# Reading the interface of a minibinder for an ASCH domain-containing protein

The starting design is a 64-residue minibinder whose two helices, joined by a loop, lie against a helical patch and nearby loops of its target, an ASCH domain-containing protein.

Target sequence: MKALSIRQPWVHLIVAGYKDIENRTWRTSYRGPLLIHASKSMTRAEYENAMRFAIVAGVSYEELKRFDESERGGIIGVVDVHDCVPPSRRTSPWHMEGCYGIAVRNARALTFIPCTGRLGIFDVSPDVVAVLHETHDRLTFA

Starting design: MTKEEKKEKELFELKQKLEKKQEAAKEYFKKVKNGEIEFSEEIVKEILDSMMPLVKAIEKVEKQ

Computed backbone of the complex, before any changes:
């Protein structure tokens, strides 16, 4: 199973279904289900910048106040990757200048699974796969 | 009017102003996605600059 490590509060915005683009300096041909890993680190500047994007994108004020308390250091959800948008084709308020935008949809929250993140798109351990099957009966990640 | 009623009225008015600006921004991005207009960094900055004072005002009133 493939996963991507993303910093808070961006990762919460993706799993909640508000954010449809994950920004990276690299492109990917990967399409299909992607587990969303919340990394442990978050800077105050990054948090404040993410809040600005969220406001512009129409996130309610009440939802904005909840971002500080988001979970970190594990799997929090799953999305479907359906495109990788080059910098020249930006249309989303979430798509940053100069980045490839990994386009996601069908965000679903999962019960938190503590695990270490890795750089890039990575394979989760068999232990994480086993926990997913136990906690999310009959989930398909096709 | 009581202090709490005045505070609640002020919060309501500020949140309504913010929501109205967010609806206008939503329309802009909808048109960009539909190809009706082009993505503009200047417009996005103007939208953000119009919203952030309202967010800060709401936070200040909530702390009263």
């Amino acid at each position: 199973m493939k996963a991507l490590s993303i910093r808070q509060p961006w990762v919460h915005l993706i799993v909640a279904g508000y954010k449809d683009i994950e920004n990276r300096t690299w492109r990917t041909s990967y399409r299909g289900p992607l587990l969303i890993h919340a990394s442990k680190s978050m800077t105050r500047a990054e948090y404040e910048n993410a809040m600005r994007f969220a406001i512009v994108a129409g996130v309610s004020y009440e939802e904005l106040k909840r971002f500080d308390e988001s979970e970190r250091g594990g799997i929090i959800g799953v999305v479907d990757v359906h495109d990788c948008v080059p910098p020249s084709r930006r249309t989303s308020p979430w798509h940053m200048e100069g980045c490839y935008g990994i386009a996601v949809r069908n965000a679903r929250a999962l019960t938190f699974i503590p695990c270490t993140g890795r750089l890039g798109i990575f394979d989760v351990s068999p232990d994480v796969v086993a926990v997913l099957h136990e906690t999310h009966d009959r989930l398909t990640f096709a | 009017m009581t202090k709490e009623e005045k505070k609640e009225k002020e919060l309501f008015e500020l949140k309504q102003k913010l929501e109205k600006k967010q609806e206008a921004a939503k329309e802009y991005f909808k048109k960009v996605k539909n190809g009706e207009i082009e993505f503009s960094e200047e417009i996005v900055k103007e939208i953000l600059d119009s919203m952030m004072p309202l967010v800060k005002a709401i936070e200040k009133v909530e702390k009263q």

Binder I47, L48, M51 and V55, on helix 2, cover target I55 and V56, while binder I58 and E62 meet target Y61. On helix 1, Q22 hydrogen-bonds to the target backbone. Binder F29, V32, F39 and E41 face the target loop running from R90 to E97.

All structures and binding outcomes here come from a structure prediction model, with nothing measured experimentally. Each mutant is made from the current lead, the best design so far. Residues belong to the binder unless marked as the target's.

## 1. E62M

E62, on helix 2, rests against target Y61 and hydrogen-bonds to it. What does methionine do here?

It brings a predicted loss, and the model cannot place it confidently. The glutamate's hydrogen bond may be what is missing.

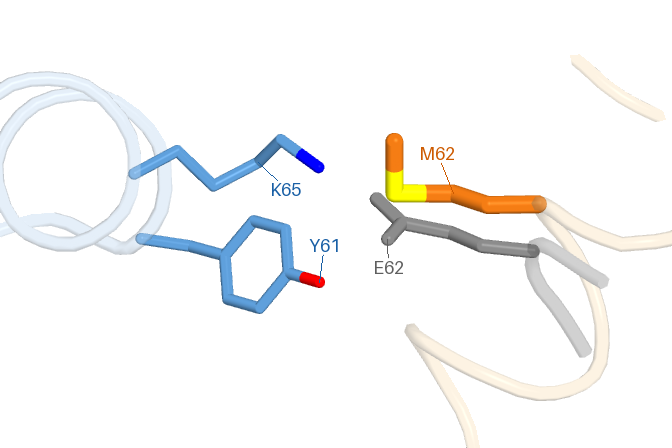
E62M near target Y61 and K65, with the old side chain gray, the new one orange and target residues blue. The close-ups each come from a single predicted structure, whose polar contacts are dashed; the text follows the consensus of the predictions, so the two can differ.

## 2. L48Q

L48, on helix 2, lies against target R52 and V56. How does glutamine compare?

The predicted gain is large, making this the current lead. Q48 keeps both contacts, while L18 now reaches target I55, F29 target S92, and binder M51 target V56. A long side chain with a polar tip may suit this boundary between charged and nonpolar surface.

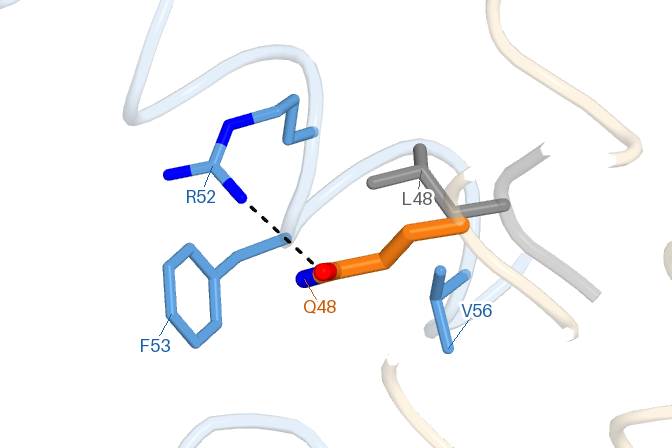
L48Q beside target R52, F53 and V56.

## 3. Q48F+E59Q

Along helix 2, Q48 touches target R52 and V56, and E59 touches target Y61. What follows from a ring at 48 and an amide at 59?

By the model, binding becomes far less likely. Neither new residue has a reliable position, so contacts cannot explain the result or single out either mutation.

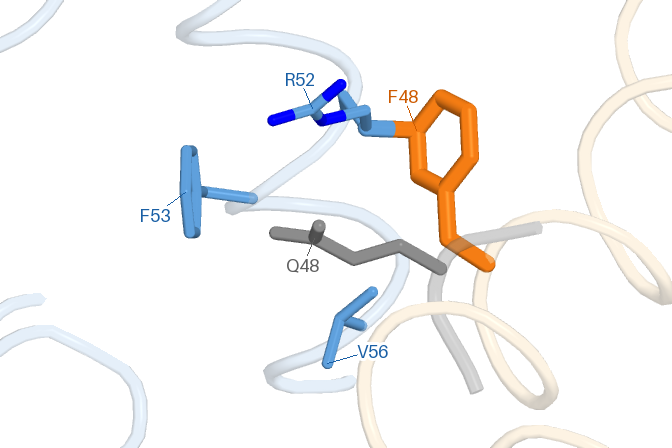
Q48F beside target R52, F53 and V56.

## 4. K56N

K56, on helix 2, forms a salt bridge with target E48. How does asparagine fare?

The result is a predicted loss. N56 makes no lasting target contact, as might be expected of a shorter, uncharged side chain.

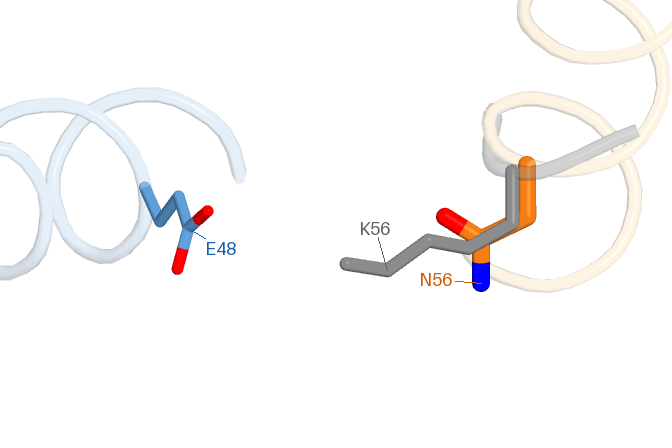
K56N near target E48.

## 5. Q48S

Q48 lies across target R52 and V56. What happens with serine, which is also polar?

A large predicted loss follows. S48 touches only target R52, while F29 parts from target S92 and E41 from target E97. Polarity apparently needs enough length to go with it.

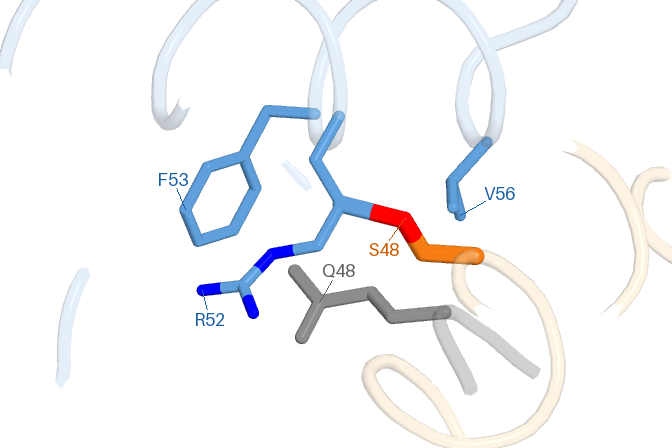
Q48S beside target R52, F53 and V56.

## 6. F39W+K56R

F39, in the binder's loop, rests on target R90 and T91, and K56 pairs with target E48. What comes of enlarging both?

This mutant is less likely to bind, by the model. W39 adds target S92 as F29 loses it, and R56 finds no stable partner. The missing salt bridge may contribute, as with K56N, but the two effects cannot be separated.

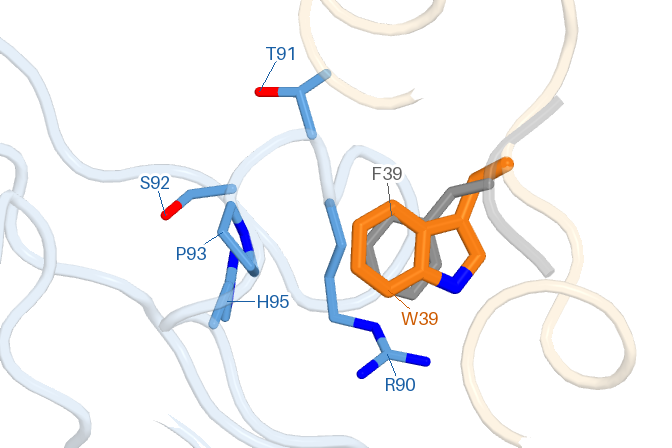
F39W near target R90, T91, S92, P93 and H95.

## 7. I58M

I58, on helix 2, leans on target Y61. What does methionine change?

It gives a predicted gain and joins the current lead. M58 still meets target Y61. Elsewhere, M52 replaces L18 against target I55, and E59 leaves target Y61. A flexible chain may fit the ring better than branched isoleucine.

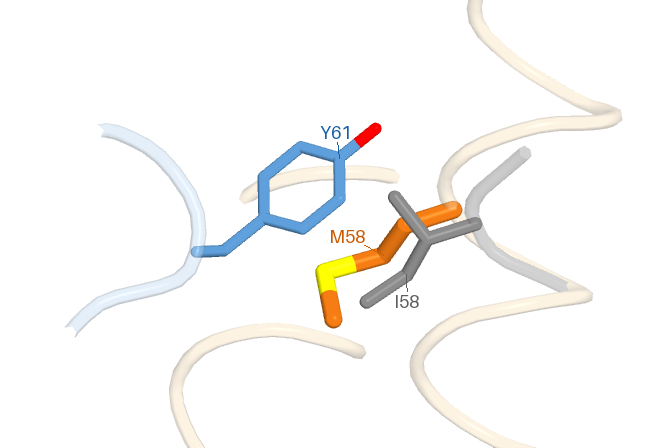
I58M beside target Y61.

## 8. M58R

M58 contacts target Y61. How does arginine do in its place?

Binding is less likely, by the model, although R58 keeps that contact and adds a salt bridge to target E62. L18 and E59 regain their contacts, but M52 loses target I55 and binder E62 loses contact with target K65. The charge may disturb its neighbors.

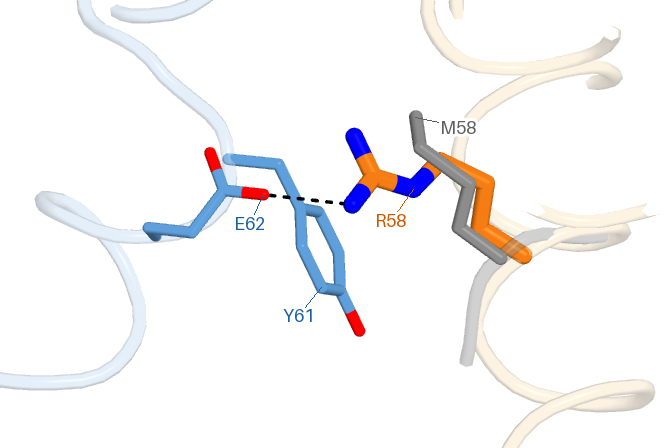
M58R near target Y61 and E62.

## 9. F39A

The ring of F39 covers target R90 and T91. What is the effect of alanine?

The model predicts a loss. A39 only grazes target R90, F29 loses target S92, and L18 replaces M52 at target I55. A methyl group probably offers the target loop too little surface.

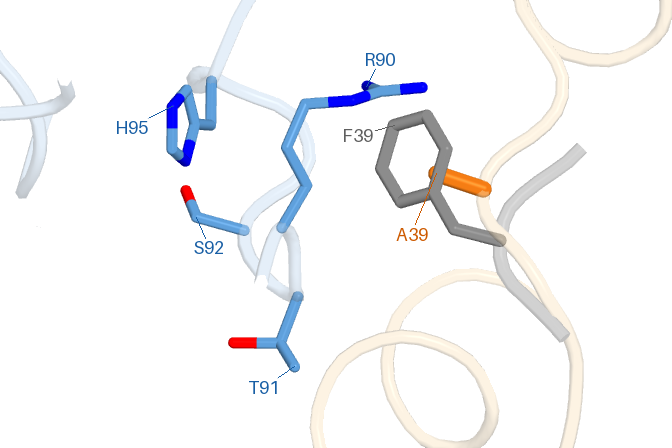
F39A near target R90, T91, S92 and H95.

## 10. E62R

In the current lead, binder E62 hydrogen-bonds to target Y61 and forms a salt bridge with target K65. What does reversing its charge do?

It produces a predicted loss. R62 still touches target Y61 and pairs with target E62, but that bridge seemingly cannot replace the two original polar links.

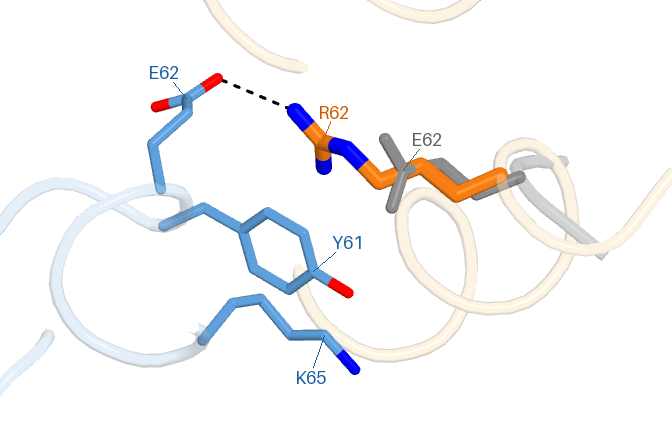
Binder E62R near target Y61, E62 and K65.

## 11. E41D+I47A

On helix 2, E41 bridges to target R90 while touching the like-charged target E97, and I47 meets target V56. What if both are shortened?

The mutant is more likely to bind, by the model, and becomes the current lead. Both positions keep their partners. L18 replaces M52 at target I55, and E59 gains contact and a backbone hydrogen bond with target Y61. Smaller side chains may let the helix settle differently, though neither mutation can be credited alone.

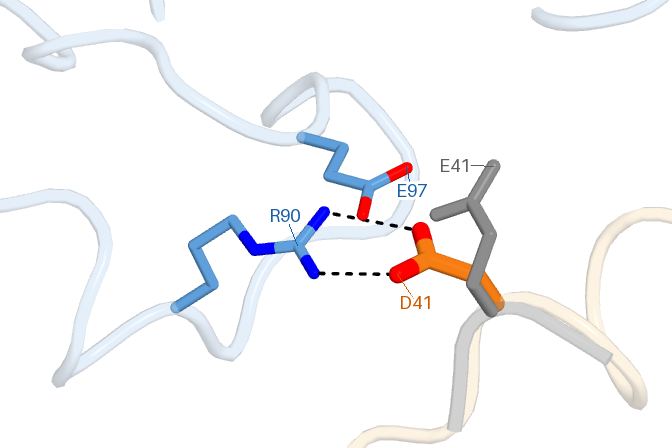
E41D near target R90 and E97.

## 12. Q48A+M52Y

Q48 now hydrogen-bonds to target R52 and touches target V56. One turn along, M52 contacts target M51 and R52. How do alanine and tyrosine compare?

Together they give a predicted loss. Y52 adds target I55 as L18 loses it, while A48 merely touches target R52. Shortening Q48 is a plausible cause, given Q48S, but is not isolated here.

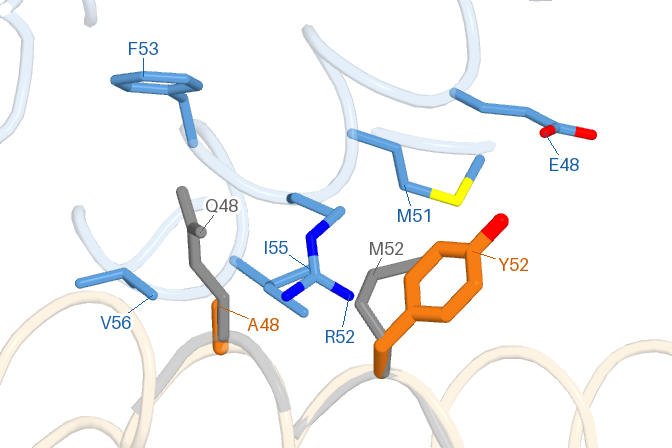
Q48A+M52Y near target M51, R52, I55 and V56.

## 13. D41Y+A47M

D41 pairs with target R90 beside target E97, and A47 touches target V56. What do tyrosine and methionine bring?

They make binding less likely, by the model. M47 keeps target V56, but Y41 touches only target E97, and K45 approaches the like-charged target R52. The lost bridge and new repulsion may both count.

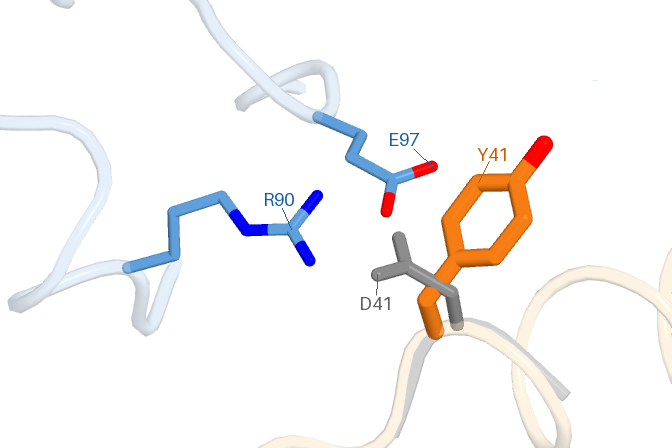
D41Y near target R90 and E97.

## 14. V32R

V32, on helix 1, sits against target T91. What happens with arginine?

A loss is predicted. R32 keeps the contact and hydrogen-bonds to the backbone of target T91 and S92, but F39 loses target T91. The longer side chain may crowd its neighbor.

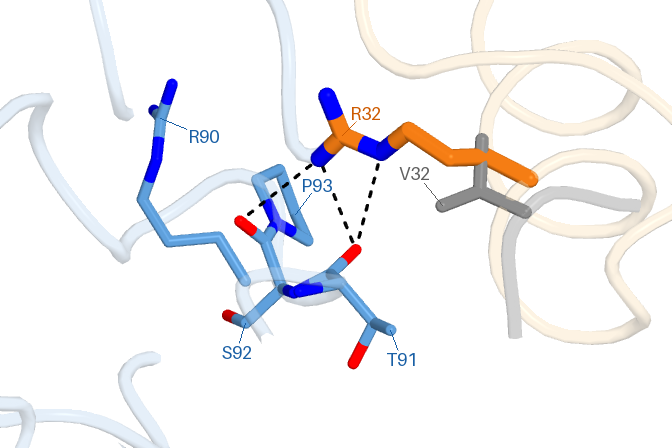
V32R beside target R90, T91, S92 and P93.

## 15. L18Y+V32L

On helix 1, L18 touches target I55 and V32 touches target T91. How does enlarging both turn out?

The pair brings a predicted loss. Y18 adds target S60 and a hydrogen bond to the backbone of target V59, while L32 shifts to target P93. Helix 1 gains other contacts, but F29 loses target S92 and Q48 its hydrogen bond, suggesting an unfavorable shift in the fit.

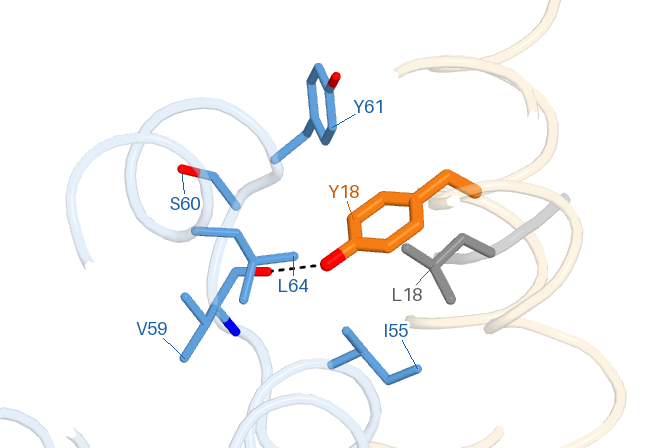
L18Y near target I55, V59, S60, Y61 and L64.

## 16. D41H

D41 contacts both positive target R90 and negative target E97. How does histidine fare there?

By the model, it is less likely to bind. H41 touches target E97 without the repulsion but has no bridge to target R90. That attraction appears to outweigh the nearby like charge.

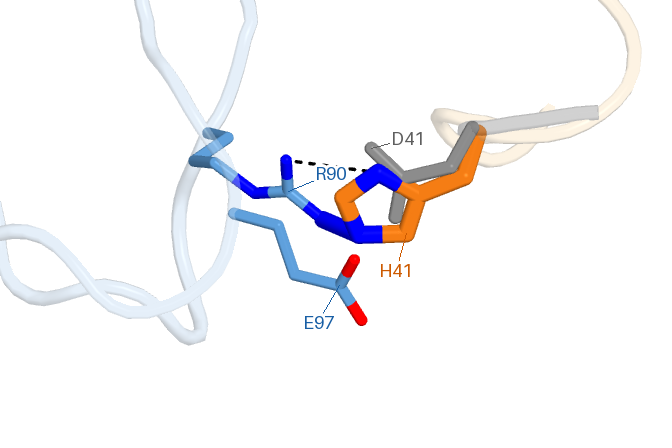
D41H near target R90 and E97.

## 17. V32H+D41E

V32 meets target T91, and D41 pairs with target R90. What results from a histidine and a longer acid?

The predicted loss is large. E41 keeps the bridge and H32 adds a hydrogen bond to the backbone of target R90. However, F29, F39 and A47 lose target S92, T91 and V56 respectively, and K45 nears target R52. The combined bulk may loosen the surrounding packing.

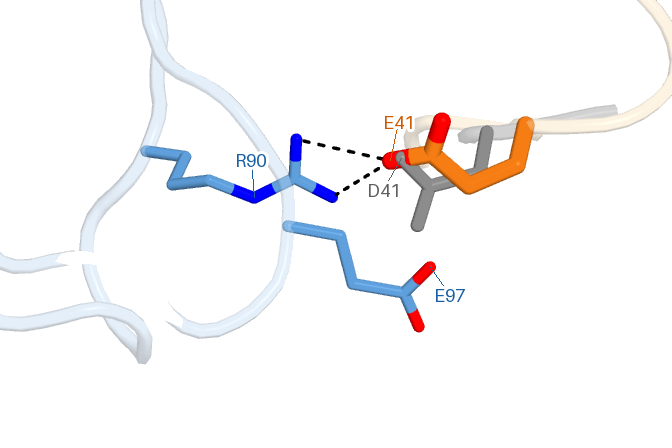
D41E near target R90 and E97.

## 18. M58Q

M58 rests on target Y61. What difference does glutamine make?

Predicted binding is essentially unchanged, and the current lead keeps methionine. Q58 holds the same contact, suggesting that a flexible, neutral chain of this length is enough.

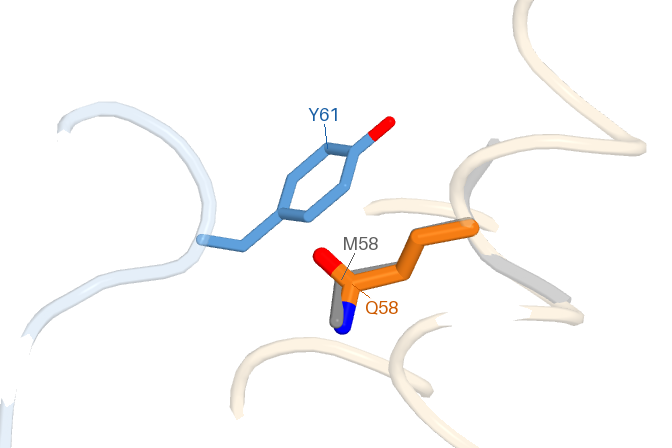
M58Q beside target Y61.

## 19. V32W+M58I

V32 touches target T91, and M58 touches target Y61. What do tryptophan and a return to isoleucine do?

The outcome is a predicted loss. W32 spans target R90 through P93, while F29 and F39 each lose a contact there. I58 keeps target Y61, and K15 joins it, but E59 loses its backbone hydrogen bond. Earlier mutants suggest that either mutation could contribute.

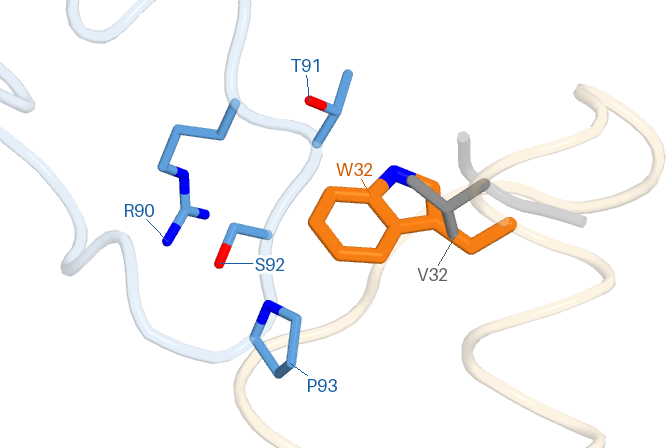
V32W beside target R90, T91, S92 and P93.

## What the target wants from a binder

The best design overall is mutant 11, which carries E41D+I47A+L48Q+I58M and is far more likely to bind than the start, by the model. Its interface is predicted with confidence.

Final design: MTKEEKKEKELFELKQKLEKKQEAAKEYFKKVKNGEIEFSDEIVKEAQDSMMPLVKAMEKVEKQ

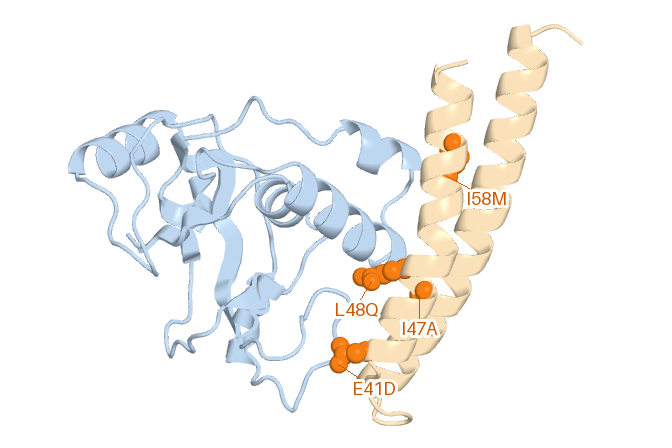
The final complex, with the target pale blue, the binder pale orange and side chains that differ from the start as orange spheres.

At the center, the predictions favor nonpolar cover for target I55 and V56, supplied by binder L18, F29, A47, M51 and V55, with Q22 bonding to the nearby target backbone. Glutamine is strongly preferred at 48, where it reaches both target R52 and V56. Against target Y61, position 58 does best with flexible, neutral methionine or glutamine.

Around that center, they favor an acid at 41 for target R90, lysine at 56 for target E48, and glutamate at 62 for target Y61 and K65. D49 also pairs with target R52. At the target loop, the preferred combination is compact V32 with aromatic F39.

The predictions argue against shortening Q48 or F39, removing the charges at 41, 56 or 62, and enlarging V32. Arginine at 32, 58 or 62 forms new polar bonds yet lowers predicted binding, so a new contact should be weighed against those it displaces.